User: The target is the ribonuclease P protein component from Fusobacteriales: MNTLKKNGEFQNIYNLGNKYFGNYSLIFFNKNKLEYSRFGFIASKKVGKAFCRNRIKRLFREYIRLNINKINDNYDIIIVAKKKFGENIEDLKYKDIEKDLNRVFKNSKII

The starting design is an antibody Fv: VH: QVQLVQSGAEVKKPGASVKVSCKAFGYTFLGKKFHWVRQAPGQGLEWVGWINPNNGETNYAQKFQGRVTMTRDTSISTAYMELSRLRSDDTAVYYCARPVQLPSFSIIWGQGTMVTVSS VL: DIQMTQSPSSVSASVGDRVTIACRASESVDSLLNWYQQRPGKAPQLLIYAASNLASGVPSRFSGSGSGTDFTLTINSLQPEDFATYYCQQTDSSPRTFGGGTKLEIK

Backbone model:
Amino acid sequence: MNTLKKNGEFQNIYNLGNKYFGNYSLIFFNKNKLEYSRFGFIASKKVGKAFCRNRIKRLFREYIRLNINKINDNYDIIIVAKKKFGENIEDLKYKDIEKDLNRVFKNSKII
Amino acid sequence: QVQLVQSGAEVKKPGASVKVSCKAFGYTFLGKKFHWVRQAPGQGLEWVGWINPNNGETNYAQKFQGRVTMTRDTSISTAYMELSRLRSDDTAVYYCARPVQLPSFSIIWGQGTMVTVSS
Amino acid sequence: DIQMTQSPSSVSASVGDRVTIACRASESVDSLLNWYQQRPGKAPQLLIYAASNLASGVPSRFSGSGSGTDFTLTINSLQPEDFATYYCQQTDSSPRTFGGGTKLEIK
Repeated sequence: MNTLKKNGEFQNIYNLGNKYFGNYSLIFFNKNKLEYSRFGFIASKKVGKAFCRNRIKRLFREYIRLNINKINDNYDIIIVAKKKFGENIEDLKYKDIEKDLNRVFKNSKII
Repeated sequence: QVQLVQSGAEVKKPGASVKVSCKAFGYTFLGKKFHWVRQAPGQGLEWVGWINPNNGETNYAQKFQGRVTMTRDTSISTAYMELSRLRSDDTAVYYCARPVQLPSFSIIWGQGTMVTVSS
Repeated sequence: DIQMTQSPSSVSASVGDRVTIACRASESVDSLLNWYQQRPGKAPQLLIYAASNLASGVPSRFSGSGSGTDFTLTINSLQPEDFATYYCQQTDSSPRTFGGGTKLEIK
């Protein structure tokens, strides 16, 4: 999958104000001119220790990998873990994150 | 496994219309735009437009505006391109094409549909 | 519309040769440029997207470079299956115009 790499790309997307909230995650997004979508994954230190943050990012990547062909092209998307995700990490499985992100992506018209 | 299958060749008279279909197999119908590209015999490629299968939004090259209509039927995973008021210079192979991630980015193409416009 | 000019219109080369094909846009398209290969009687196939990225399954002997208005497709060590017609396409703006093509023939 194609990823956002430069800090300026993240800041531009944050500043445009397009966002949508789920229970455990939120997204910031904007249209791009590419023929494919690009993804950034954020789990800040407030969410948990490095092991927790790495697991959260793996769950986000797994969702995108399994759903990439349903996601509308032409979007730059940042997926951010809420503090609630880290607080509940031991009880959350991929299926729970899939349900959360499906709702977020459908409501934002990205799927 | 993943493929686009187009309708068969058509022969039309000037002034008629043609409707070409493009059915998606082994691949989710929603999420990615369907592009239409044509190629006259012995000539290069020409982009006609796209349709977004999710909402039916279209974008056409201005050359075809007013003569082309792109539609889709989500229940049978099929995109359509209709070209009206045909003239001899519309004779071409018409392709549908679609972006895909497998696992890297690519574009899958239908096999092409020959449309011949002759008197 | 953005005009796309390819050069040369044809080139003769031998297996093992290195070939370079140029594409020029009439105005900047940033890096939004694709390259396609088309064998006779077949649909086109994507080789390069966004100027320099290999599409899925494309051999590493293909490479693309350039940005703005000037772009290059390079084929290192030609193979028999590489004798085809090559097209560039800008994807920056509608209509998504193609170049006129470059036919690569066996010498």

How does it sit on the target?

Model: The model cannot place it with confidence, so there are no reliable starting contacts. All structures and binding changes discussed here are computational predictions, not experimental observations. Residues are numbered sequentially along each chain, rather than by an antibody scheme, and each round is compared with the parent sequence, the best design up to that point.

User: What does VH Gln101Ser do?

Model: It ranks worse. Serine keeps this CDR-H3 position polar but shortens its reach. Neither version docks convincingly, so no particular contact can be blamed.

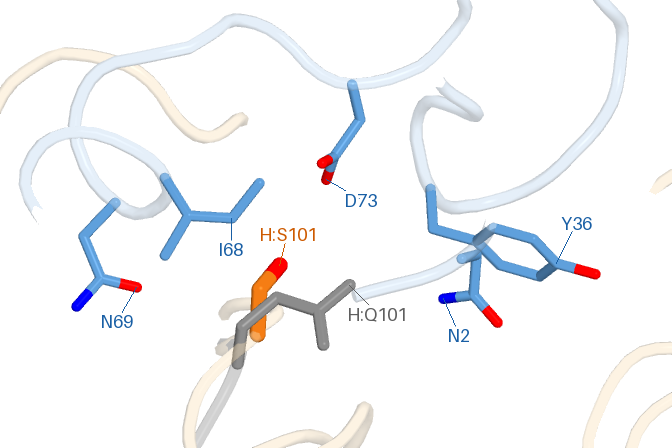
VH Gln101Ser is shown with the old side chain in gray, the new one in orange, and target residues including Asn2, Tyr36 and Ile68 in blue. The close-ups each come from a single predicted structure, whose polar contacts are dashed; the discussion ignores those that don't recur across predictions.

User: How about VH Lys32Ala/Phe105Arg with VL Thr91Lys?

Model: Predicted affinity falls. CDR-H1 loses a positive charge, while CDR-H3 and CDR-L3 each gain one. The placement remains uncertain, and the effects cannot be separated.

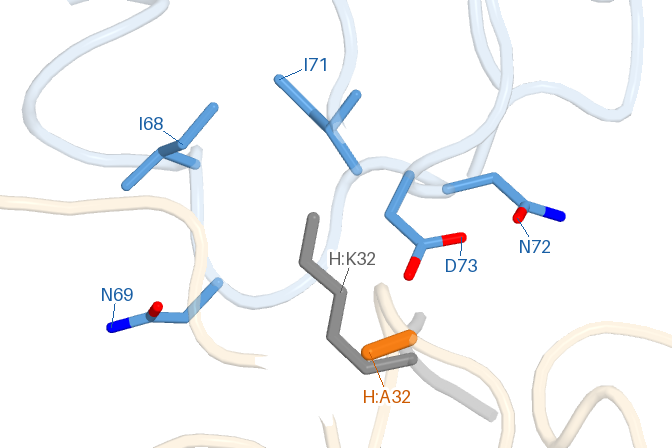
VH Lys32Ala appears with target Ile68, Asn72 and Asp73.

User: And VL Leu32Glu?

Model: This design is less likely to bind, by the model. A hydrophobic CDR-L1 residue becomes acidic, but there is no dependable structure to explain the cost.

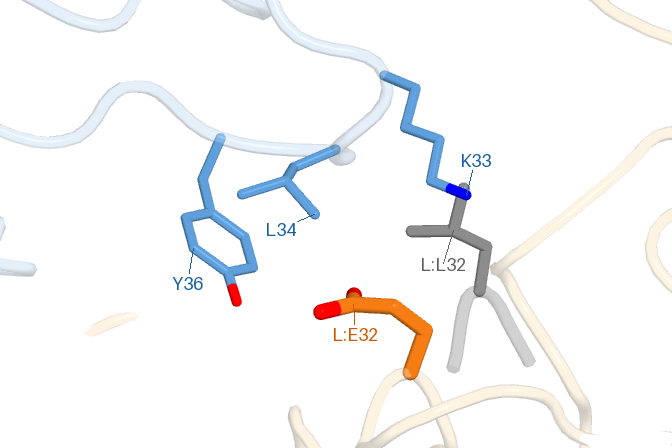
VL Leu32Glu is drawn with target Lys33, Leu34 and Tyr36.

User: What happens with VH Tyr27Phe/Lys32Asp and VL Asn34Gly?

Model: The combination is predicted to destabilize the complex. It removes a hydroxyl and reverses a charge in CDR-H1, and strips a side chain from CDR-L1. With the binding mode unresolved, any of these could be responsible.

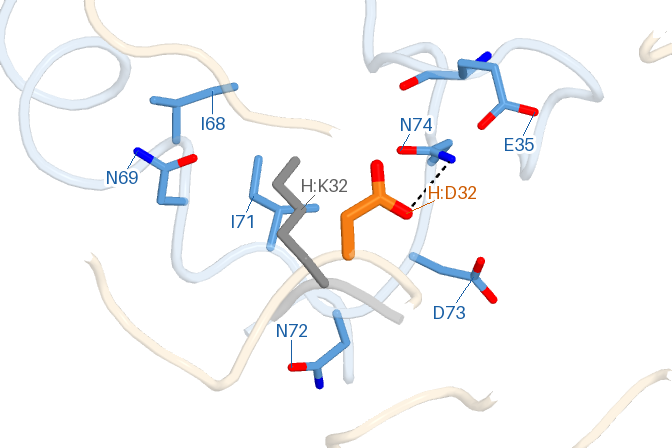
VH Lys32Asp is shown with target residues including Glu35, Asp73 and Asn74.

User: What about VL Asn34Phe alone?

Model: Predicted affinity is essentially unchanged. The Fv now settles into a defined position, with the new CDR-L1 ring against target Glu35. That brings no clear advantage, so the substitution is not kept.

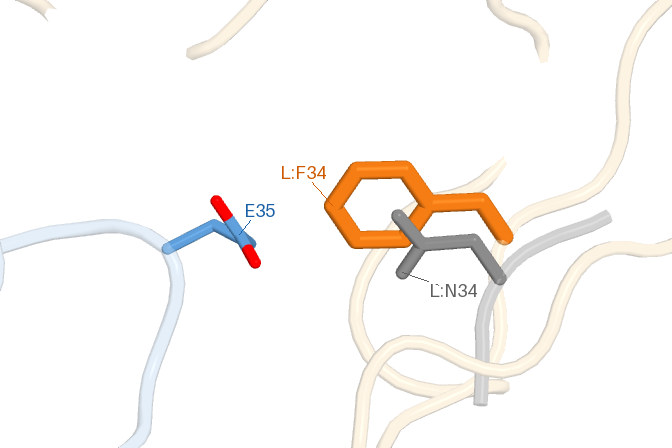
VL Asn34Phe appears with target Glu35.

User: How does VH Gly31Gln/Gln101Ser/Ile107Tyr fare?

Model: It ranks worse. A flexible CDR-H1 glycine acquires a side chain, while CDR-H3 loses an amide and gains a ring. VH Gln101Ser is unfavorable alone and may contribute, though no trustworthy contacts are available to check this.

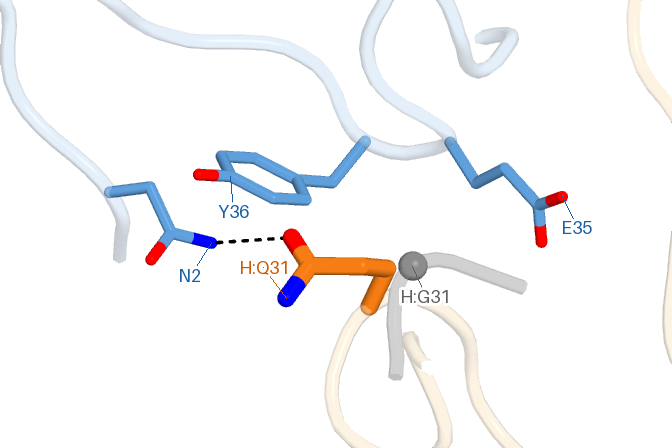
VH Gly31Gln is shown with target Asn2, Glu35 and Tyr36, with the old binder laid onto the new pose.

User: And VH Pro99Arg?

Model: Predicted affinity falls. Exchanging rigid proline for a long, charged side chain could alter the shape of CDR-H3, but that is conjecture, since neither design is placed reliably.

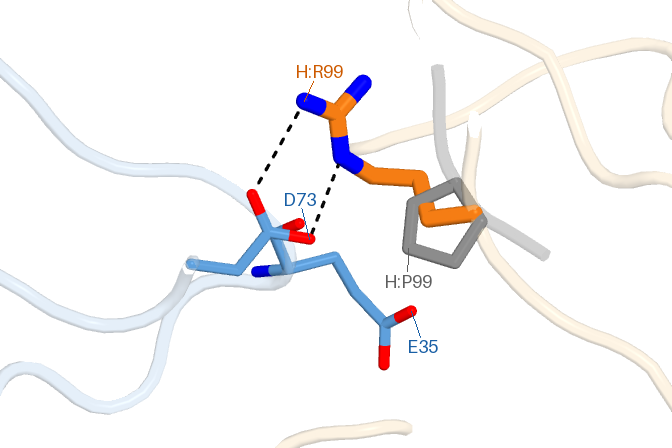
VH Pro99Arg is drawn with target Glu35 and Asp73.

User: What comes of VH Gln101Tyr/Phe105Leu with VL Asp92Tyr?

Model: It ranks about the same and is not carried forward. It does have a readable interface: VH Tyr101 hydrogen-bonds to target Asn2, rests against target Ile68 and makes a backbone hydrogen bond with target Asn69. VH Leu105 finds no lasting partner, and VL Tyr92 in CDR-L3 only grazes target Lys33.

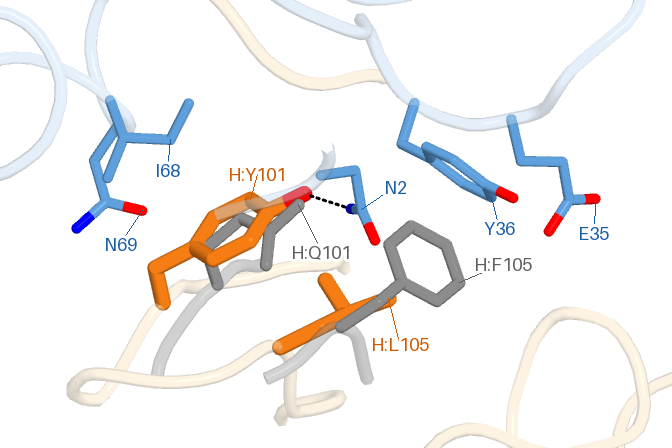
VH Gln101Tyr/Phe105Leu appears with target Asn2, Glu35, Tyr36, Ile68 and Asn69.

User: What does VH Tyr27Ser do?

Model: By the model, it is about as likely to bind as the parent sequence, which stays. Removing this CDR-H1 ring has no evident cost, and the docking remains ambiguous.

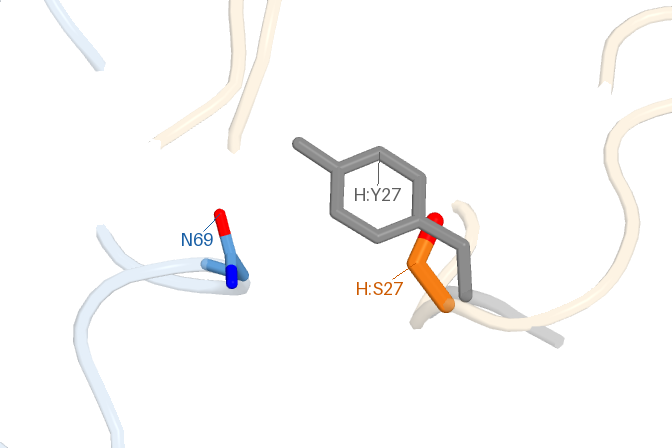
VH Tyr27Ser is shown with target Asn69.

User: And VL Asn53Tyr?

Model: Predicted affinity holds roughly level, so the substitution is set aside. The model can position this Fv, but the new CDR-L2 tyrosine does not consistently reach the target, which may be why it adds little.

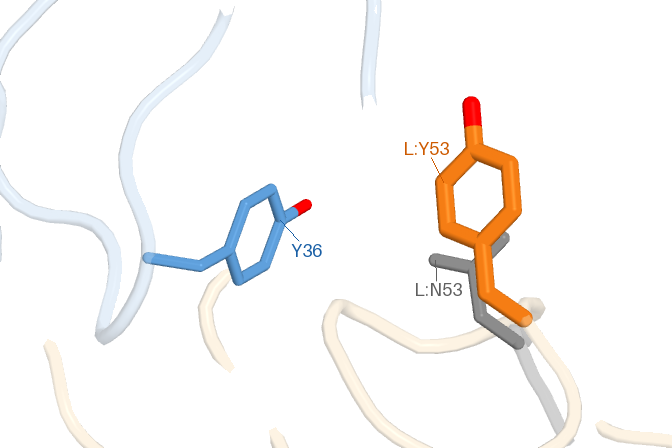
VL Asn53Tyr is drawn with target Tyr36.

User: How about VL Leu32Phe?

Model: It ranks worse, leaving the starting design as the parent sequence. Both an acid and an aromatic ring fall short of leucine here, for reasons the uncertain structures do not reveal.

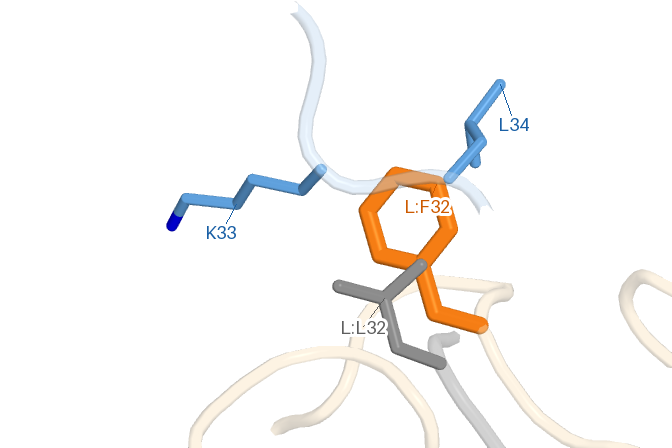
VL Leu32Phe appears with target Lys33 and Leu34.

User: What happens with VH Thr28Ile?

Model: Predicted affinity rises, and this becomes the parent sequence. The Fv now adopts a defined position, yet the more hydrophobic CDR-H1 side chain has no persistent contact with the target. Its contacts therefore do not explain the gain, which may arise indirectly through loop shape.

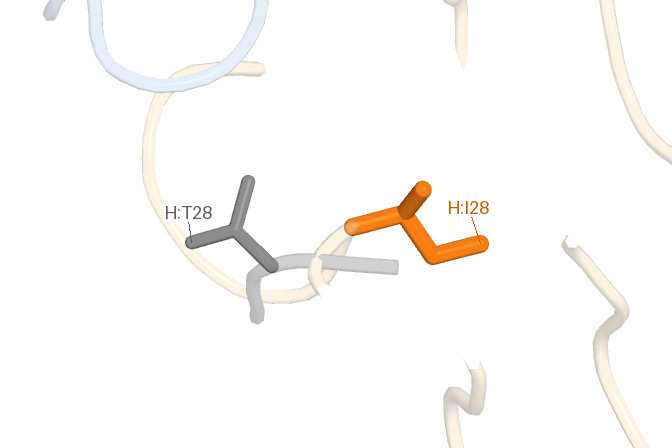
VH Thr28Ile is shown with the old binder laid onto the new pose and no target residue close enough to draw.

User: What does VH Gln101Ser do in this background?

Model: It is predicted to destabilize the complex severely and is discarded. In the parent sequence, the glutamine hydrogen-bonds to target Asn2 and the backbone of target Ser37, while lying against target Tyr36, Ser37 and Ile68. With serine, the model no longer finds a convincing placement. Serine is probably too short to span these separate stretches of the target.

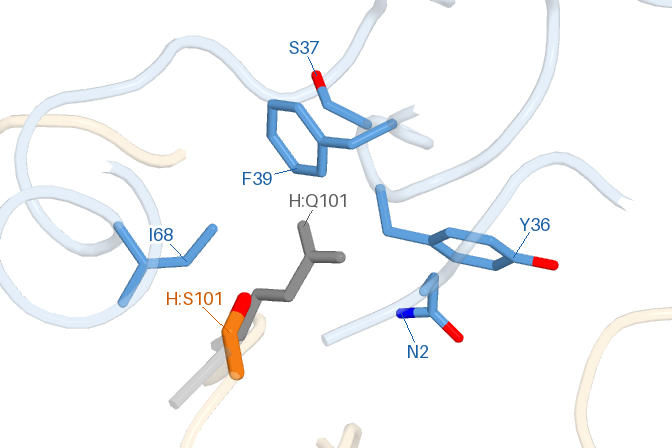
VH Gln101Ser is drawn with target Asn2, Tyr36, Ser37, Phe39 and Ile68.

User: And VH Phe105Val?

Model: This is predicted to stabilize the complex, and it joins VH Ile28 in the parent sequence. Phenylalanine lies against target Glu35 and Tyr36, whereas valine touches only the tyrosine. Elsewhere, VH Pro99 now meets target Glu35, and VL Tyr49 meets target Asn2. VH Asn54 shifts its hydrogen bond with target Asn72 to that residue's backbone, and VH Gln101 loses its bond to target Asn2. The smaller hydrophobic side chain may let neighboring residues settle more favorably.

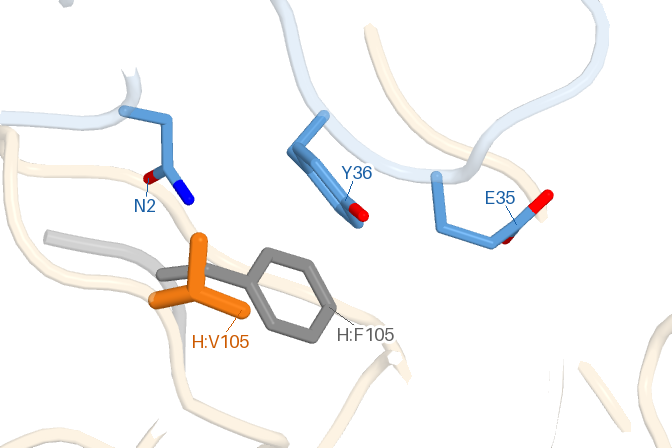
VH Phe105Val appears with target Asn2, Glu35 and Tyr36.

User: What about VH Ile28Asn/Asn52Arg/Asn54Leu?

Model: The design is more likely to bind, by the model, and all three substitutions are carried forward. Neither VH Ile28 nor VH Asn52 has a consistent partner beforehand. Now VH Asn28 hydrogen-bonds to target Asn72 and the backbone of target Asn69, and VH Arg52 in CDR-H2 forms a salt bridge with target Asp73. VH Leu54 gives up the asparagine's bond to the backbone of target Asn72 and merely brushes that residue.

VH Gly31 also gains a backbone-to-backbone hydrogen bond with target Asp73, while VL Tyr49 loses its packing against target Asn2. The new polar pairings plausibly outweigh the losses, but no single substitution can take the credit.

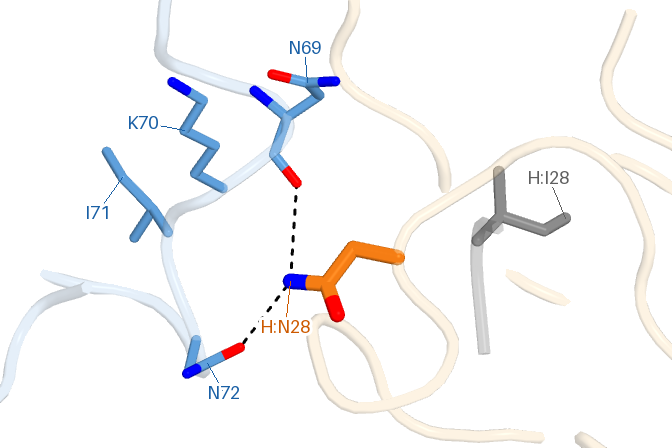
VH Ile28Asn is shown with target Asn69, Lys70, Ile71 and Asn72, with the old binder laid onto the new pose.

User: How does VH Asn28Thr/Leu54Lys with VL Arg96Tyr fare?

Model: Predicted affinity falls, so the parent sequence stands. VH Thr28 only skims target Asn69 and Asn72, without the asparagine's hydrogen bonds, and VH Lys54 loses leucine's faint contact with target Asn72. In CDR-L3, uncharged VL Tyr96 cannot replace the arginine's salt bridge to target Glu35. The backbone bond between VH Gly31 and target Asp73 also disappears. The lost polar contacts likely matter, though their shares are unknown.

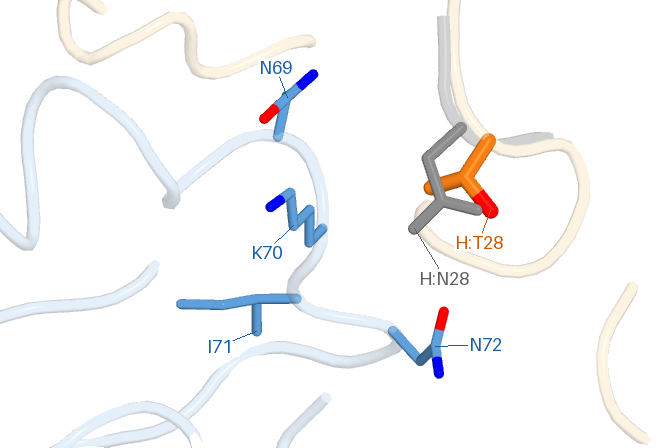
VH Asn28Thr is drawn with target Asn69, Lys70, Ile71 and Asn72.

User: And VH Leu30His/Pro99His/Pro103Thr?

Model: It ranks far worse and is dropped. VH His30 retains a glancing contact with target Asn72 but not Asp73, and VH His99 still lies against target Glu35. VH Thr103 trades proline's packing against Arg65 and Ile68 on the target's helix for a backbone-to-backbone hydrogen bond with target Met1.

CDR-H1 contacts shift further. VH Asn28 loses its hydrogen bonds and leans on target Lys70, while VH Lys32 leaves target Asn74 to bond with the backbone of target Ile71 and touch target Asp73. Removing both prolines may loosen CDR-H3 and disturb the wider fit, but this round does not isolate them.

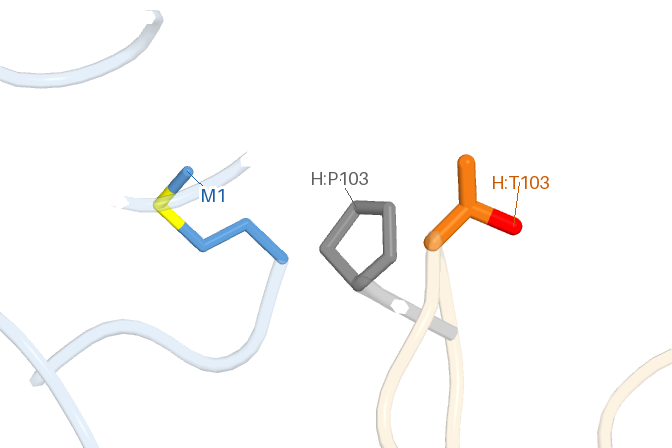
VH Pro103Thr appears with target Met1, with the old binder laid onto the new pose.

User: What does VH Gly31Leu do?

Model: Predicted affinity falls sharply, and glycine stays. Leucine presses against target Asn69, Lys70 and Asn72, and VL Tyr49 regains its packing with target Asn2. However, the backbone bond to target Asp73 is lost, along with the hydrogen bonds from VH Asn28. The added bulk probably prevents the close approach those bonds require.

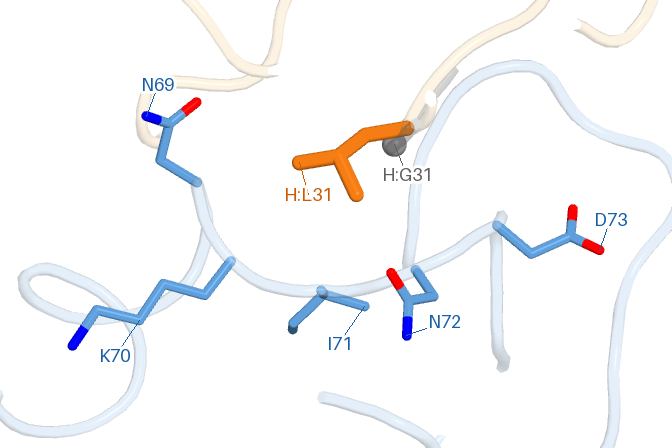
VH Gly31Leu is shown with target residues including Asn69, Lys70, Asn72 and Asp73.

User: Which design is best overall?

Model: It is the starting Fv with VH Thr28Asn/Asn52Arg/Asn54Leu/Phe105Val and an unchanged VL: VH: QVQLVQSGAEVKKPGASVKVSCKAFGYNFLGKKFHWVRQAPGQGLEWVGWIRPLNGETNYAQKFQGRVTMTRDTSISTAYMELSRLRSDDTAVYYCARPVQLPSVSIIWGQGTMVTVSS VL: DIQMTQSPSSVSASVGDRVTIACRASESVDSLLNWYQQRPGKAPQLLIYAASNLASGVPSRFSGSGSGTDFTLTINSLQPEDFATYYCQQTDSSPRTFGGGTKLEIK

It ranks far better than the start, although confidence in its predicted interface is only moderate.

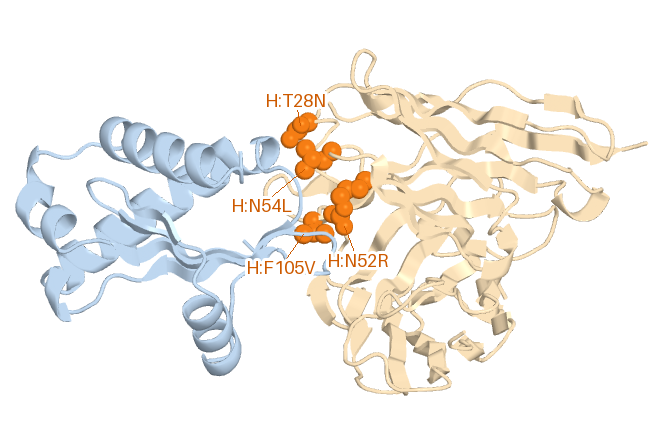
The whole final complex is shown with the target in pale blue, the binder in pale orange, and side chains that differ from the start as orange spheres.

User: What does this target want from a binder?

Model: The predictions favor positive partners for its acidic loop residues. Target Glu35 pairs with VH Lys33 and VL Arg96 and hydrogen-bonds with VH His35, while target Asp73 pairs with VH Arg52. Charge seems to need the proper location, since arginine at VH 99 ranks worse in the starting design.

Along target Asn69 to Asn74, they favor a close, polar CDR-H1: an amide at VH 28, glycine at VH 31, and lysine at VH 32 reaching target Asn74. VH Tyr27 and Leu102 also rest against target Asn69.

In CDR-H3, they favor a side chain at VH 101 with reach and hydrogen-bonding ability, such as glutamine spanning target Tyr36, Ser37 and Ile68. Prolines at VH 99 and 103 meet target Glu35 and the helix, respectively. A compact hydrophobic residue at VH 105 suits target Tyr36, alongside framework VL Tyr49, which also hydrogen-bonds to target Asn2.

The clearest things to avoid, by the model, are shortening VH Gln101 to serine and adding bulk at VH Gly31. Replacing VH Asn28, Lys32 or Pro103, or VL Arg96, also looks unfavorable, though that evidence comes only from combined substitutions.